Student: The target is the ribosomal silencing factor RsfS from Pseudomonadota: MTSEQLKDFVVKLLDEKKATNIHVIDVRGKSALTDFMVIASGTSSRQVSSLAEILQTSLHKEKIRALSLEGRSEGEWVLMDLNDVIVHLFKPEIRDHYNLETLWAEGEKSISAQRGLPSTLTP

The starting binder is a nanobody, numbered sequentially along its chain: QVQLQESGGGLVQAGGSLRLSCVASGRTVSDDIMVWFRQAPGKERKFVAAILDLLINYAESVKGRFTISRDNAKNTVHLQMNSLKPEDTAVYYCHSIDIRAPRDYWGKGTQVTVSS

Predicted starting complex, target first:
């Protein structure tokens, strides 16, 4: 499976399983670290964790094993590393705090410093 | 412990230039998304510039005046700020986002003050 086919498979599965606000960042030719970043939301920590598990199970059936899957137990910010594709799953309020997809879009965005995160937040 | 330390801020007259640096320790940030944000008094933090390898983006208000760059050998990211305006007055923060794990880090900030 090519990196583009893998990205399409992930996006299709997330959409079928009711993930929302699915966004793809294409970094081919700009980064050697990965080809695509896929960003999506679940409605709750439980759905985010469930989406991660569904992705892992479905990819395993395609003989694709993630290099890592982190954050699944909390379900707030889950990251699945498929090497050529990096999948970020967020609760909506956590996603709004980071606005990762907007870093590469036009316009200026504010970040809420009051959200609870592992790193130290400014007051 | 991961730390980001900004430097290079200060007082400068409008039309002047400053070069900010953000040095990381406790973690190699060469593979991270590196971001500059700024916060004016009484305002929320706002995006300034981001870099991931060759992928670079700027806020519209700073395009053509500011340049983000990185020196991976020194584990450092820079922000060259030219043609500074009073509106650029803010605390500037360095932000590091791991692309392979759900973790991020913030610097303590450096003050930039642009006088007319």
């Amino acid at each position: 499976m090519t990196s583009e086919q893998l990205k399409d498979f992930v996006v299709k599965l997330l959409d079928e399983k009711k993930a929302t606000n699915i966004h793809v960042i294409d970094v081919r030719g700009k980064s050697a670290l990965t080809d695509f970043m896929v960003i999506a939301s679940g409605t709750s920590s439980r759905q985010v964790s469930s989406l991660a598990e569904i992705l892992q199970t479905s990819l395993h059936k395609e003989k694709i094993r993630a290099l890592s899957l982190e954050g699944r137990s909390e379900g707030e910010w889950v990251l699945m590393d498929l090497n050529d594709v990096i999948v970020h799953l967020f609760k909506p309020e956590i996603r709004d705090h980071y606005n990762l997809e907007t870093l590469w879009a036009e316009g200026e965005k504010s970040i809420s410093a009051q959200r609870g995160l592992p790193s130290t937040l400014t007051p | 412990q991961v730390q980001l330390q900004e430097s290079g801020g200060g007082l400068v007259q409008a039309g002047g230039s400053l070069r900010l640096s953000c040095v990381a320790s406790g973690r190699t940030v060469s593979d991270d998304i590196m971001v500059w944000f700024r916060q004016a008094p009484g305002k929320e933090r706002k995006f300034v510039a981001a870099i991931l390898d060759l992928l670079i983006n700027y806020a519209e208000s700073v395009k053509g005046r500011f340049t983000i760059s990185r020196d991976n050998a020194k584990n450092t990211v820079h922000l060259q700020m030219n043609s500074l305006k009073p509106e650029d007055t803010a605390v500037y923060y360095c932000h590091s986002i791991d692309i392979r794990a759900p973790r991020d880090y913030w610097g303590k900030g450096t003050q930039v003050t642009v006088s007319s």

Tutor: All structures and binding effects here are computed estimates, which only experiments could confirm.

Student: Is the L54F variant predicted to weaken or strengthen the binder's association with the target?

Tutor: Neither. In CDR2, both leucine and phenylalanine rest against target K30 and share a backbone-to-backbone hydrogen bond with it. That bond needs no particular side chain, and the ring apparently adds little. The starting design remains the running best.

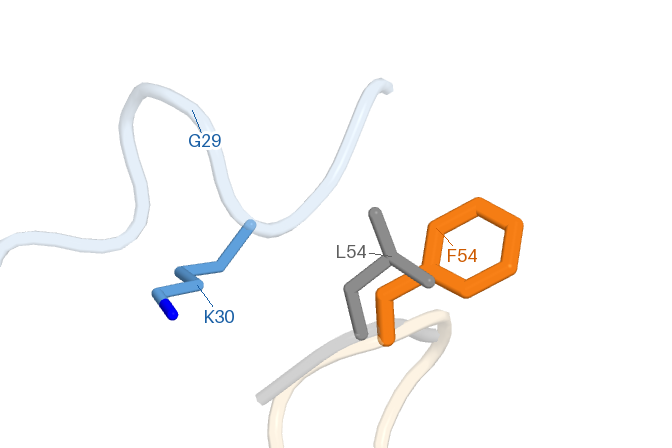
L54F beside target G29 and K30, with the old side chain gray, the new one orange and target residues blue. In every panel, a dashed line is a polar contact in that particular model; only those that persist from model to model count as bonds in the text.

Student: How is predicted binding affected by D31Y/R100K/R103S?

Tutor: Negatively. In CDR3, R100 forms a salt bridge with target D81 and a hydrogen bond to the backbone of target L33, while R103 pairs with target E70. The replacements lose all of these, although CDR1 position 31 still contacts target L33. Lysine keeps the charge, but may lack the reach and spread of hydrogen-bond donors that arginine offers.

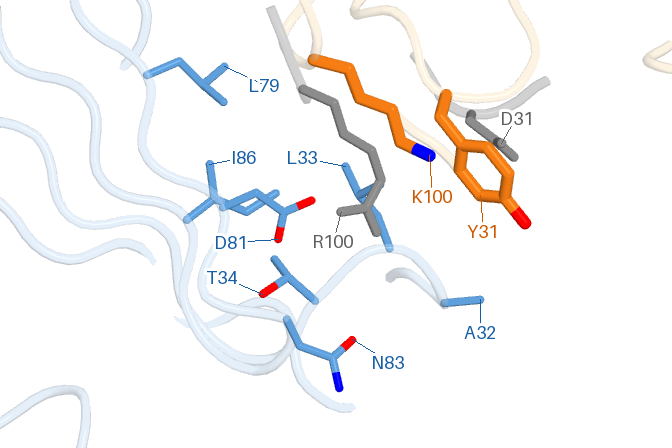
R100K and D31Y with target L33, D81 and their neighbors.

Student: Briefly: I33L/D104L and modelled binding?

Tutor: Impairs it. The new CDR1 leucine sits more closely against target L103 and W104, and the CDR3 leucine lies against target W77 and Y98. However, the hydrogen bond from binder D104 to target Y98 disappears. Its loss may outweigh the extra nonpolar contact, though the changes aren't separated.

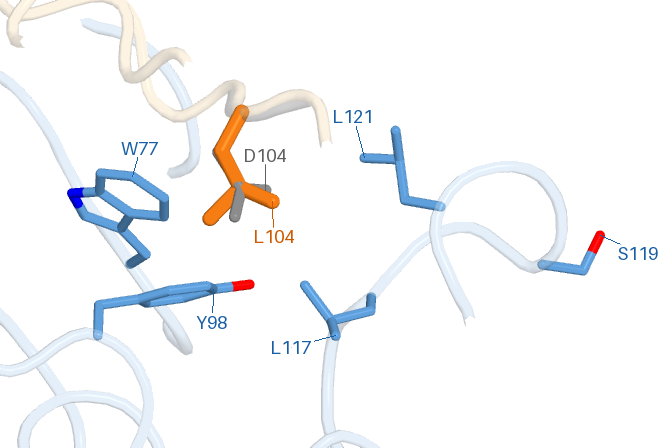
D104L with nearby target residues, including W77 and Y98.

Student: Can the D31S/D53E/R100S variant out-bind the running best in the predictions?

Tutor: No, it falls short, and the complex has no reliable arrangement. D53 in CDR2 normally hydrogen-bonds to target S31 and the backbone of A32. Glutamate may be too long for that fit, and serine at binder position 100 cannot supply the salt bridge, but the individual effects are unknown.

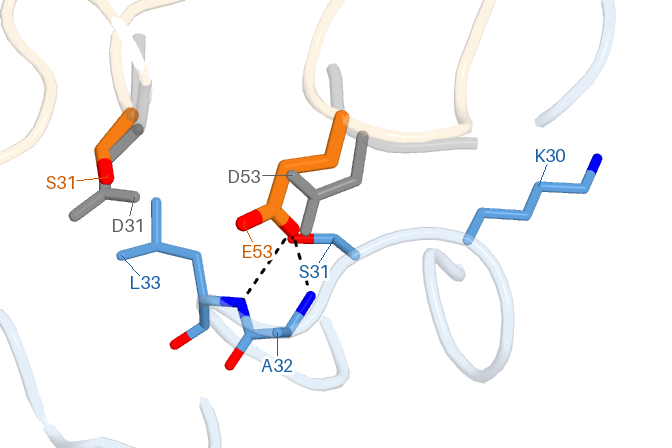
D53E and D31S beside target K30, S31, A32 and L33.

Student: Should we expect I51F/D53N/R100D to weaken or strengthen the association?

Tutor: Weaken it. The binder shifts, its position 53 loses the hydrogen bonds, and its L54 leaves target K30. Binder D100 hydrogen-bonds to the backbone of target G71, but both it and binder D31 now lie near target E70, where like charges probably repel. CDR2 position 51 only grazes target W104 either way.

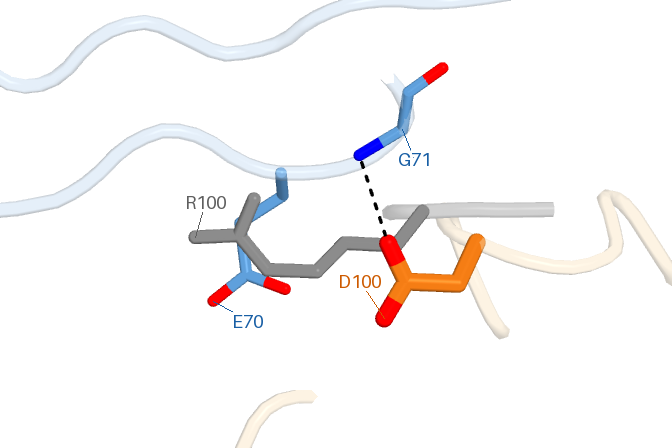
R100D near target E70 and G71, with the old binder laid onto the new pose.

Student: What does D31Q/I51V/R100E do to computed binding?

Tutor: It harms it greatly, leaving no trustworthy binding position. Binder D31 and I51 had no hydrogen bonds or salt bridges with the target to lose, so my suspicion falls on R100E, which swaps the positive partner of target D81 for a negative one.

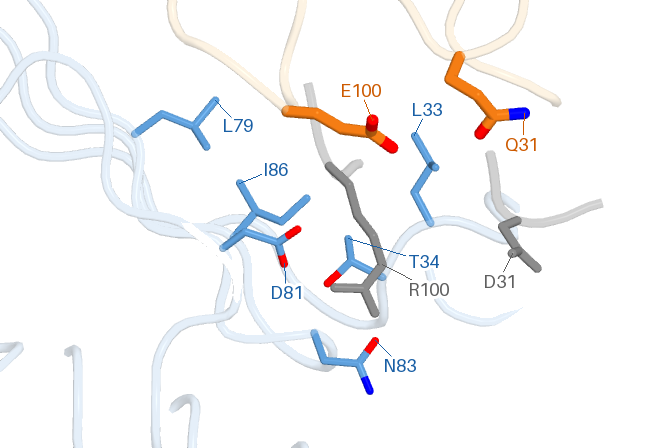
R100E and D31Q with target L33, D81 and surrounding residues.

Student: And D53N/R100I: what's the binding prediction?

Tutor: Much weaker, again without a dependable placement. Asparagine resembles aspartate in shape, but trades an acceptor oxygen for a donor group, and isoleucine cannot form a salt bridge. Both of the binder's polar attachments around target S31 to L33 may be disrupted together.

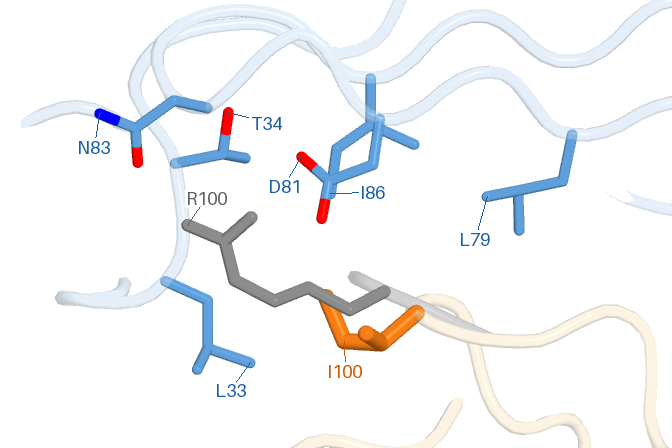
R100I with target L33, T34, L79, D81, N83 and I86.

Student: Is the N57Y variant predicted to out-bind the running best?

Tutor: No, it roughly ties. CDR2 loses asparagine's hydrogen bonds to the backbone of target L103 and A105, and tyrosine leans on target E106 instead. The binder shifts, bringing its R100 against target I86 and its D104 against target W77, which may compensate. The starting design stays.

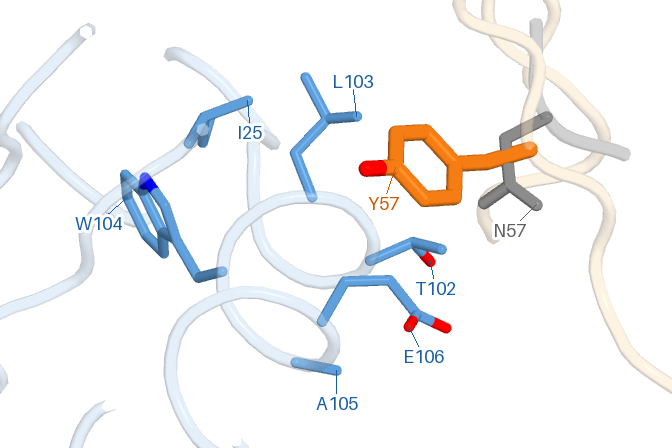
N57Y beside target I25 and the stretch from T102 to E106.

Student: Does L52E/L54Y/N57S weaken or strengthen the modelled association?

Tutor: It weakens it sharply, and the model finds no convincing complex. All three changes are in CDR2. Binder L52 lay against target W104, a nonpolar surface that should suit glutamate poorly. Since positions 54 and 57 each tolerated a substitution earlier, L52E is the likeliest cause, though those were different substitutions.

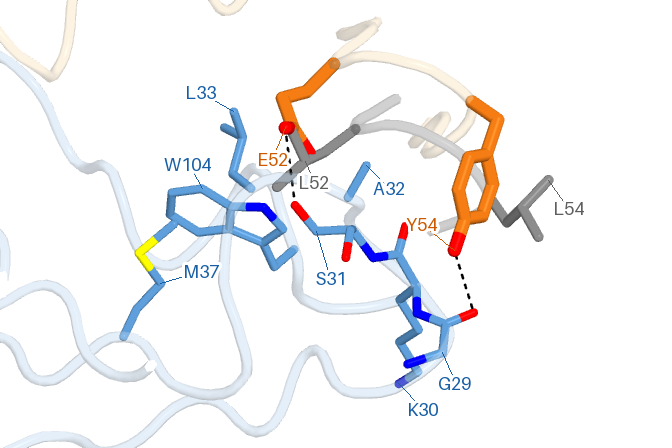
L52E and L54Y with target residues including K30, L33 and W104.

Student: How does predicted binding respond to A50D/D53E/P102T?

Tutor: Very negatively, with no credible pose to inspect. A50D puts a charge where CDR2 met target W104, D53E lengthens a hydrogen-bonding side chain, and P102T removes the CDR3 ring that lay against target E70 and W77. Any of them could contribute.

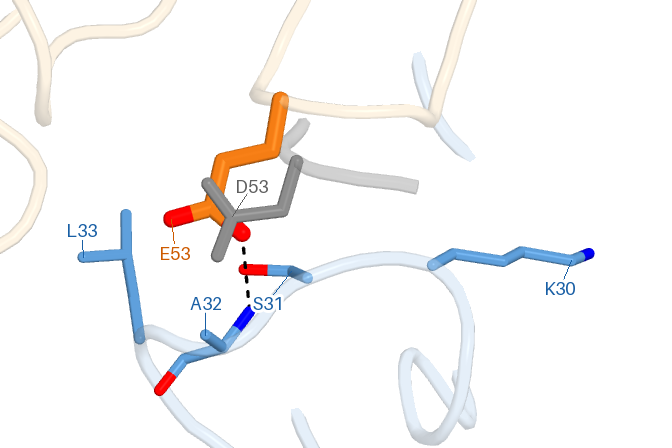
D53E with target K30, S31, A32 and L33.

Student: Briefly: T28N/L54E/I97L and expected binding?

Tutor: Improves it, making this the running best. CDR1 position 28 makes no lasting target contact, binder E54 keeps the backbone bond to target K30, and L97 in CDR3 still meets target W77 and L100.

Elsewhere, binder I33 gains contact with target W104, binder R100 with target I86, and binder N57 bonds to the backbone of target T102, while binder D53 loses its bond to target A32. Glutamate may suit the nearby lysine, or leucine may seat the loop better, but no single change can take credit.

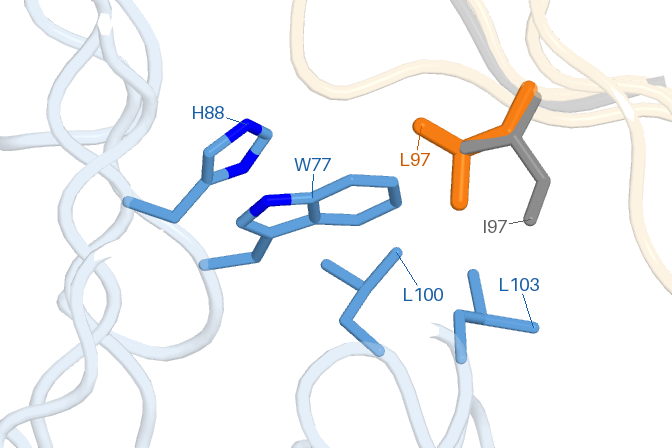
I97L among target W77, H88, L100 and L103.

Student: Can adding I99L beat that running best for computed binding?

Tutor: No, it falls short. Either CDR3 side chain touches target L33, but with leucine the neighboring R100 loses its hydrogen bond to that residue's backbone and its close fit against target D81. Binder V35 also leaves target L103, although binder D53 regains its bond to target A32. Moving the side-chain branch probably unsettles the loop.

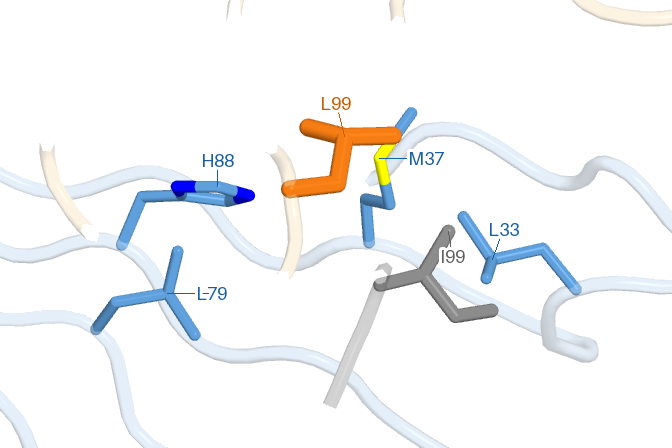
I99L with target L33, M37, L79 and H88.

Student: Is L55P predicted to weaken or strengthen the association?

Tutor: Strengthen it, so it joins the running best. Leucine touched target K30 and W104, whereas proline has no steady partner. The pose shifts: binder L52 meets target L33, binder I56 meets target W104, and binder D53 bonds to target A32 again.

Meanwhile, binder E54 loses its backbone bond to target K30, and binder V35 and A50 leave target L103. Proline restricts the backbone, so I infer that the benefit comes from reshaping CDR2.

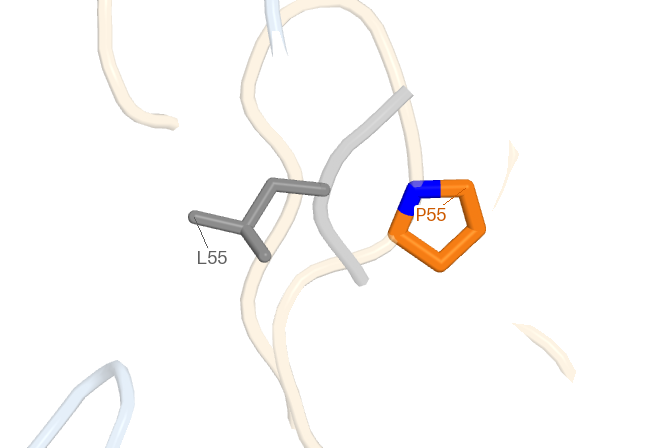
L55P with the old binder laid onto the new pose and no target residue close enough to draw.

Student: How is modelled binding affected by D31Y/D53N/P102R?

Tutor: It suffers badly, and the binder's placement becomes uncertain. Binder P102 had fitted against target E70, W77 and L79. Arginine might seem a good partner for that glutamate, but it is much longer and more flexible than proline. D53N may also disturb the bonds to target S31 and A32, so the cause is unresolved.

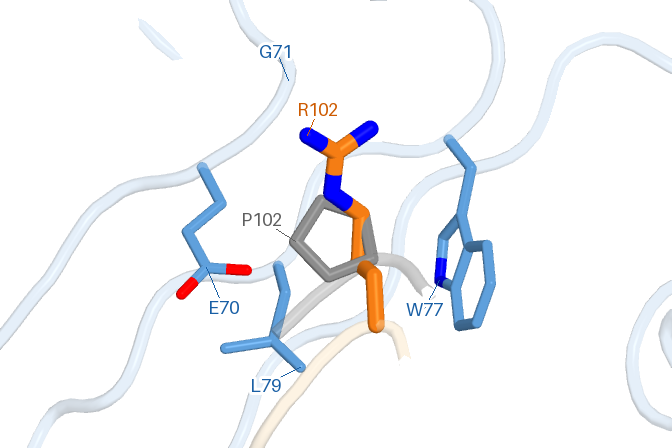
P102R beside target E70, G71, W77 and L79.

Student: In short, what's the binding forecast for D98P/I99V?

Tutor: Improved, and both changes are carried forward. Binder position 98 has no consistent target contact before or after. Binder I99 pressed on target L33 and M37, while the smaller valine only brushes target L33 and nearby residues. The contacts don't explain the gain; proline may stiffen CDR3, or valine may relieve crowding.

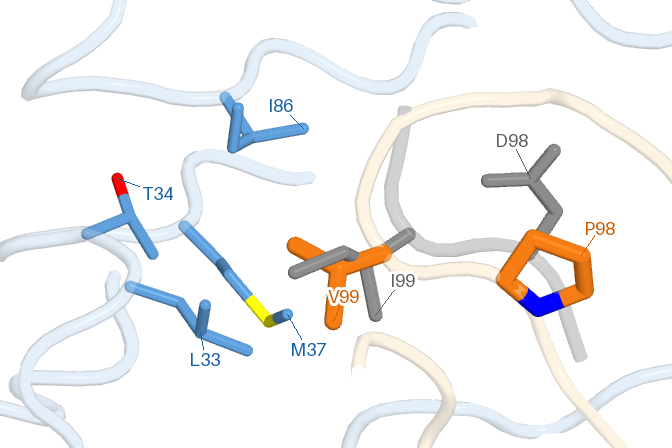
I99V and D98P with target L33, T34, M37 and I86.

Student: Can the P102L variant out-bind the running best, as modelled?

Tutor: No, it falls far short. Leucine keeps the contacts with target E70, W77 and L79, adds target V78, and hydrogen-bonds to E70 through its own backbone. Binder N57 gains contacts too. None of that accounts for the drop, so proline's value may lie in holding the shape of CDR3.

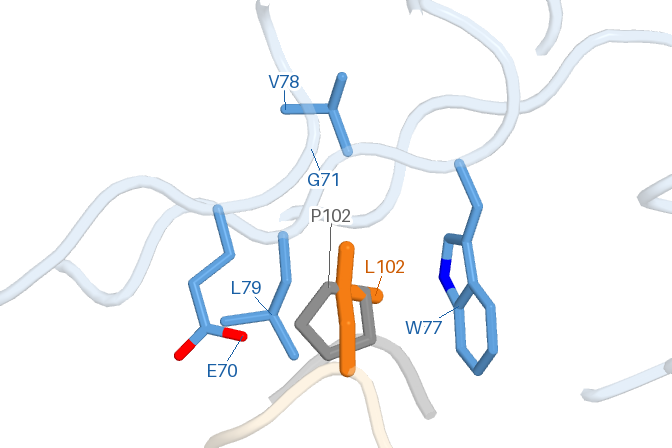
P102L with target E70, G71, W77, V78 and L79.

Student: Does P102V/R103Y weaken or strengthen the predicted association?

Tutor: It weakens it greatly. Valine preserves proline's contacts and adds a backbone hydrogen bond to target E70, but again lacks the ring. Tyrosine gives up the salt bridge to that glutamate and merely skims target W77, while binder D104 loses its hydrogen bond to target Y98. Loop shape and polar pairing may both suffer.

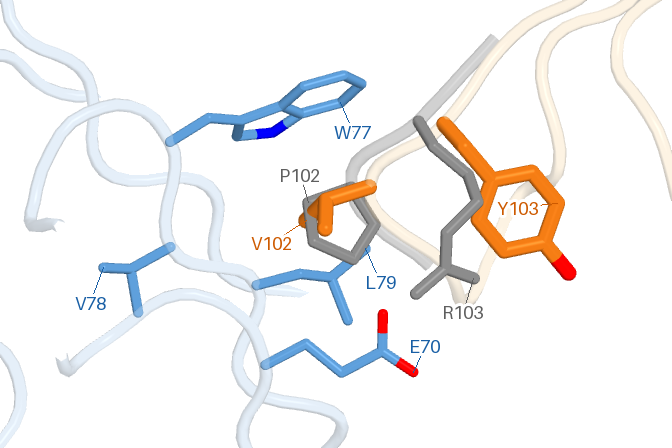
P102V and R103Y with target E70, W77, V78 and L79.

Student: Which design is best overall?

Tutor: The one carrying T28N/L54E/L55P/I97L/D98P/I99V. It is predicted to bind far better than the start, with a confidently modelled interface: QVQLQESGGGLVQAGGSLRLSCVASGRNVSDDIMVWFRQAPGKERKFVAAILDEPINYAESVKGRFTISRDNAKNTVHLQMNSLKPEDTAVYYCHSLPVRAPRDYWGKGTQVTVSS

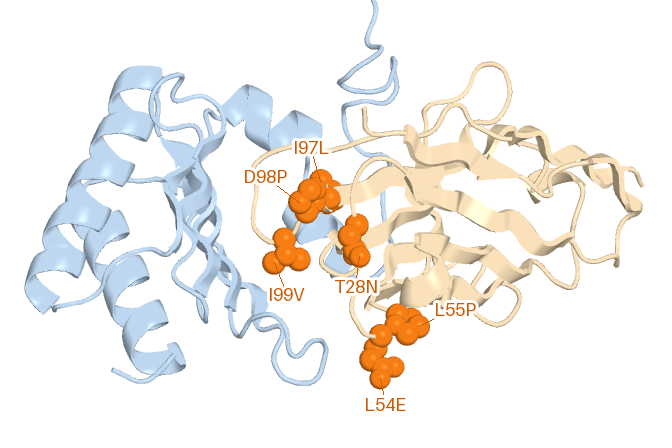
The whole final complex, with the target pale blue, the binder pale orange and side chains that differ from the start as orange spheres.

Student: What does this target want from a binder?

Tutor: The predictions favor specific polar partners: binder R100 for target D81 and the L33 backbone, binder R103 for target E70, binder D53 for target S31 and A32, and binder D104 for target Y98. Every variant replacing one of these fared worse, though always alongside other changes.

They also favor nonpolar cover, with binder I33, V35, F47 and I56 on the target's L103 and W104 patch, binder L52 on target L33, and binder L97 on target L100. Binder positions 54 and 57 allow some variation.

Loop shape seems to matter too. The predictions support keeping binder P102 against target W77 and L79, and having proline at binder position 55 and the P98/V99 pair in CDR3. They argue against leucine at binder positions 99 or 102 and, less directly, against acidic side chains at 50, 52 or 100, or giving up a polar partner for extra nonpolar contact.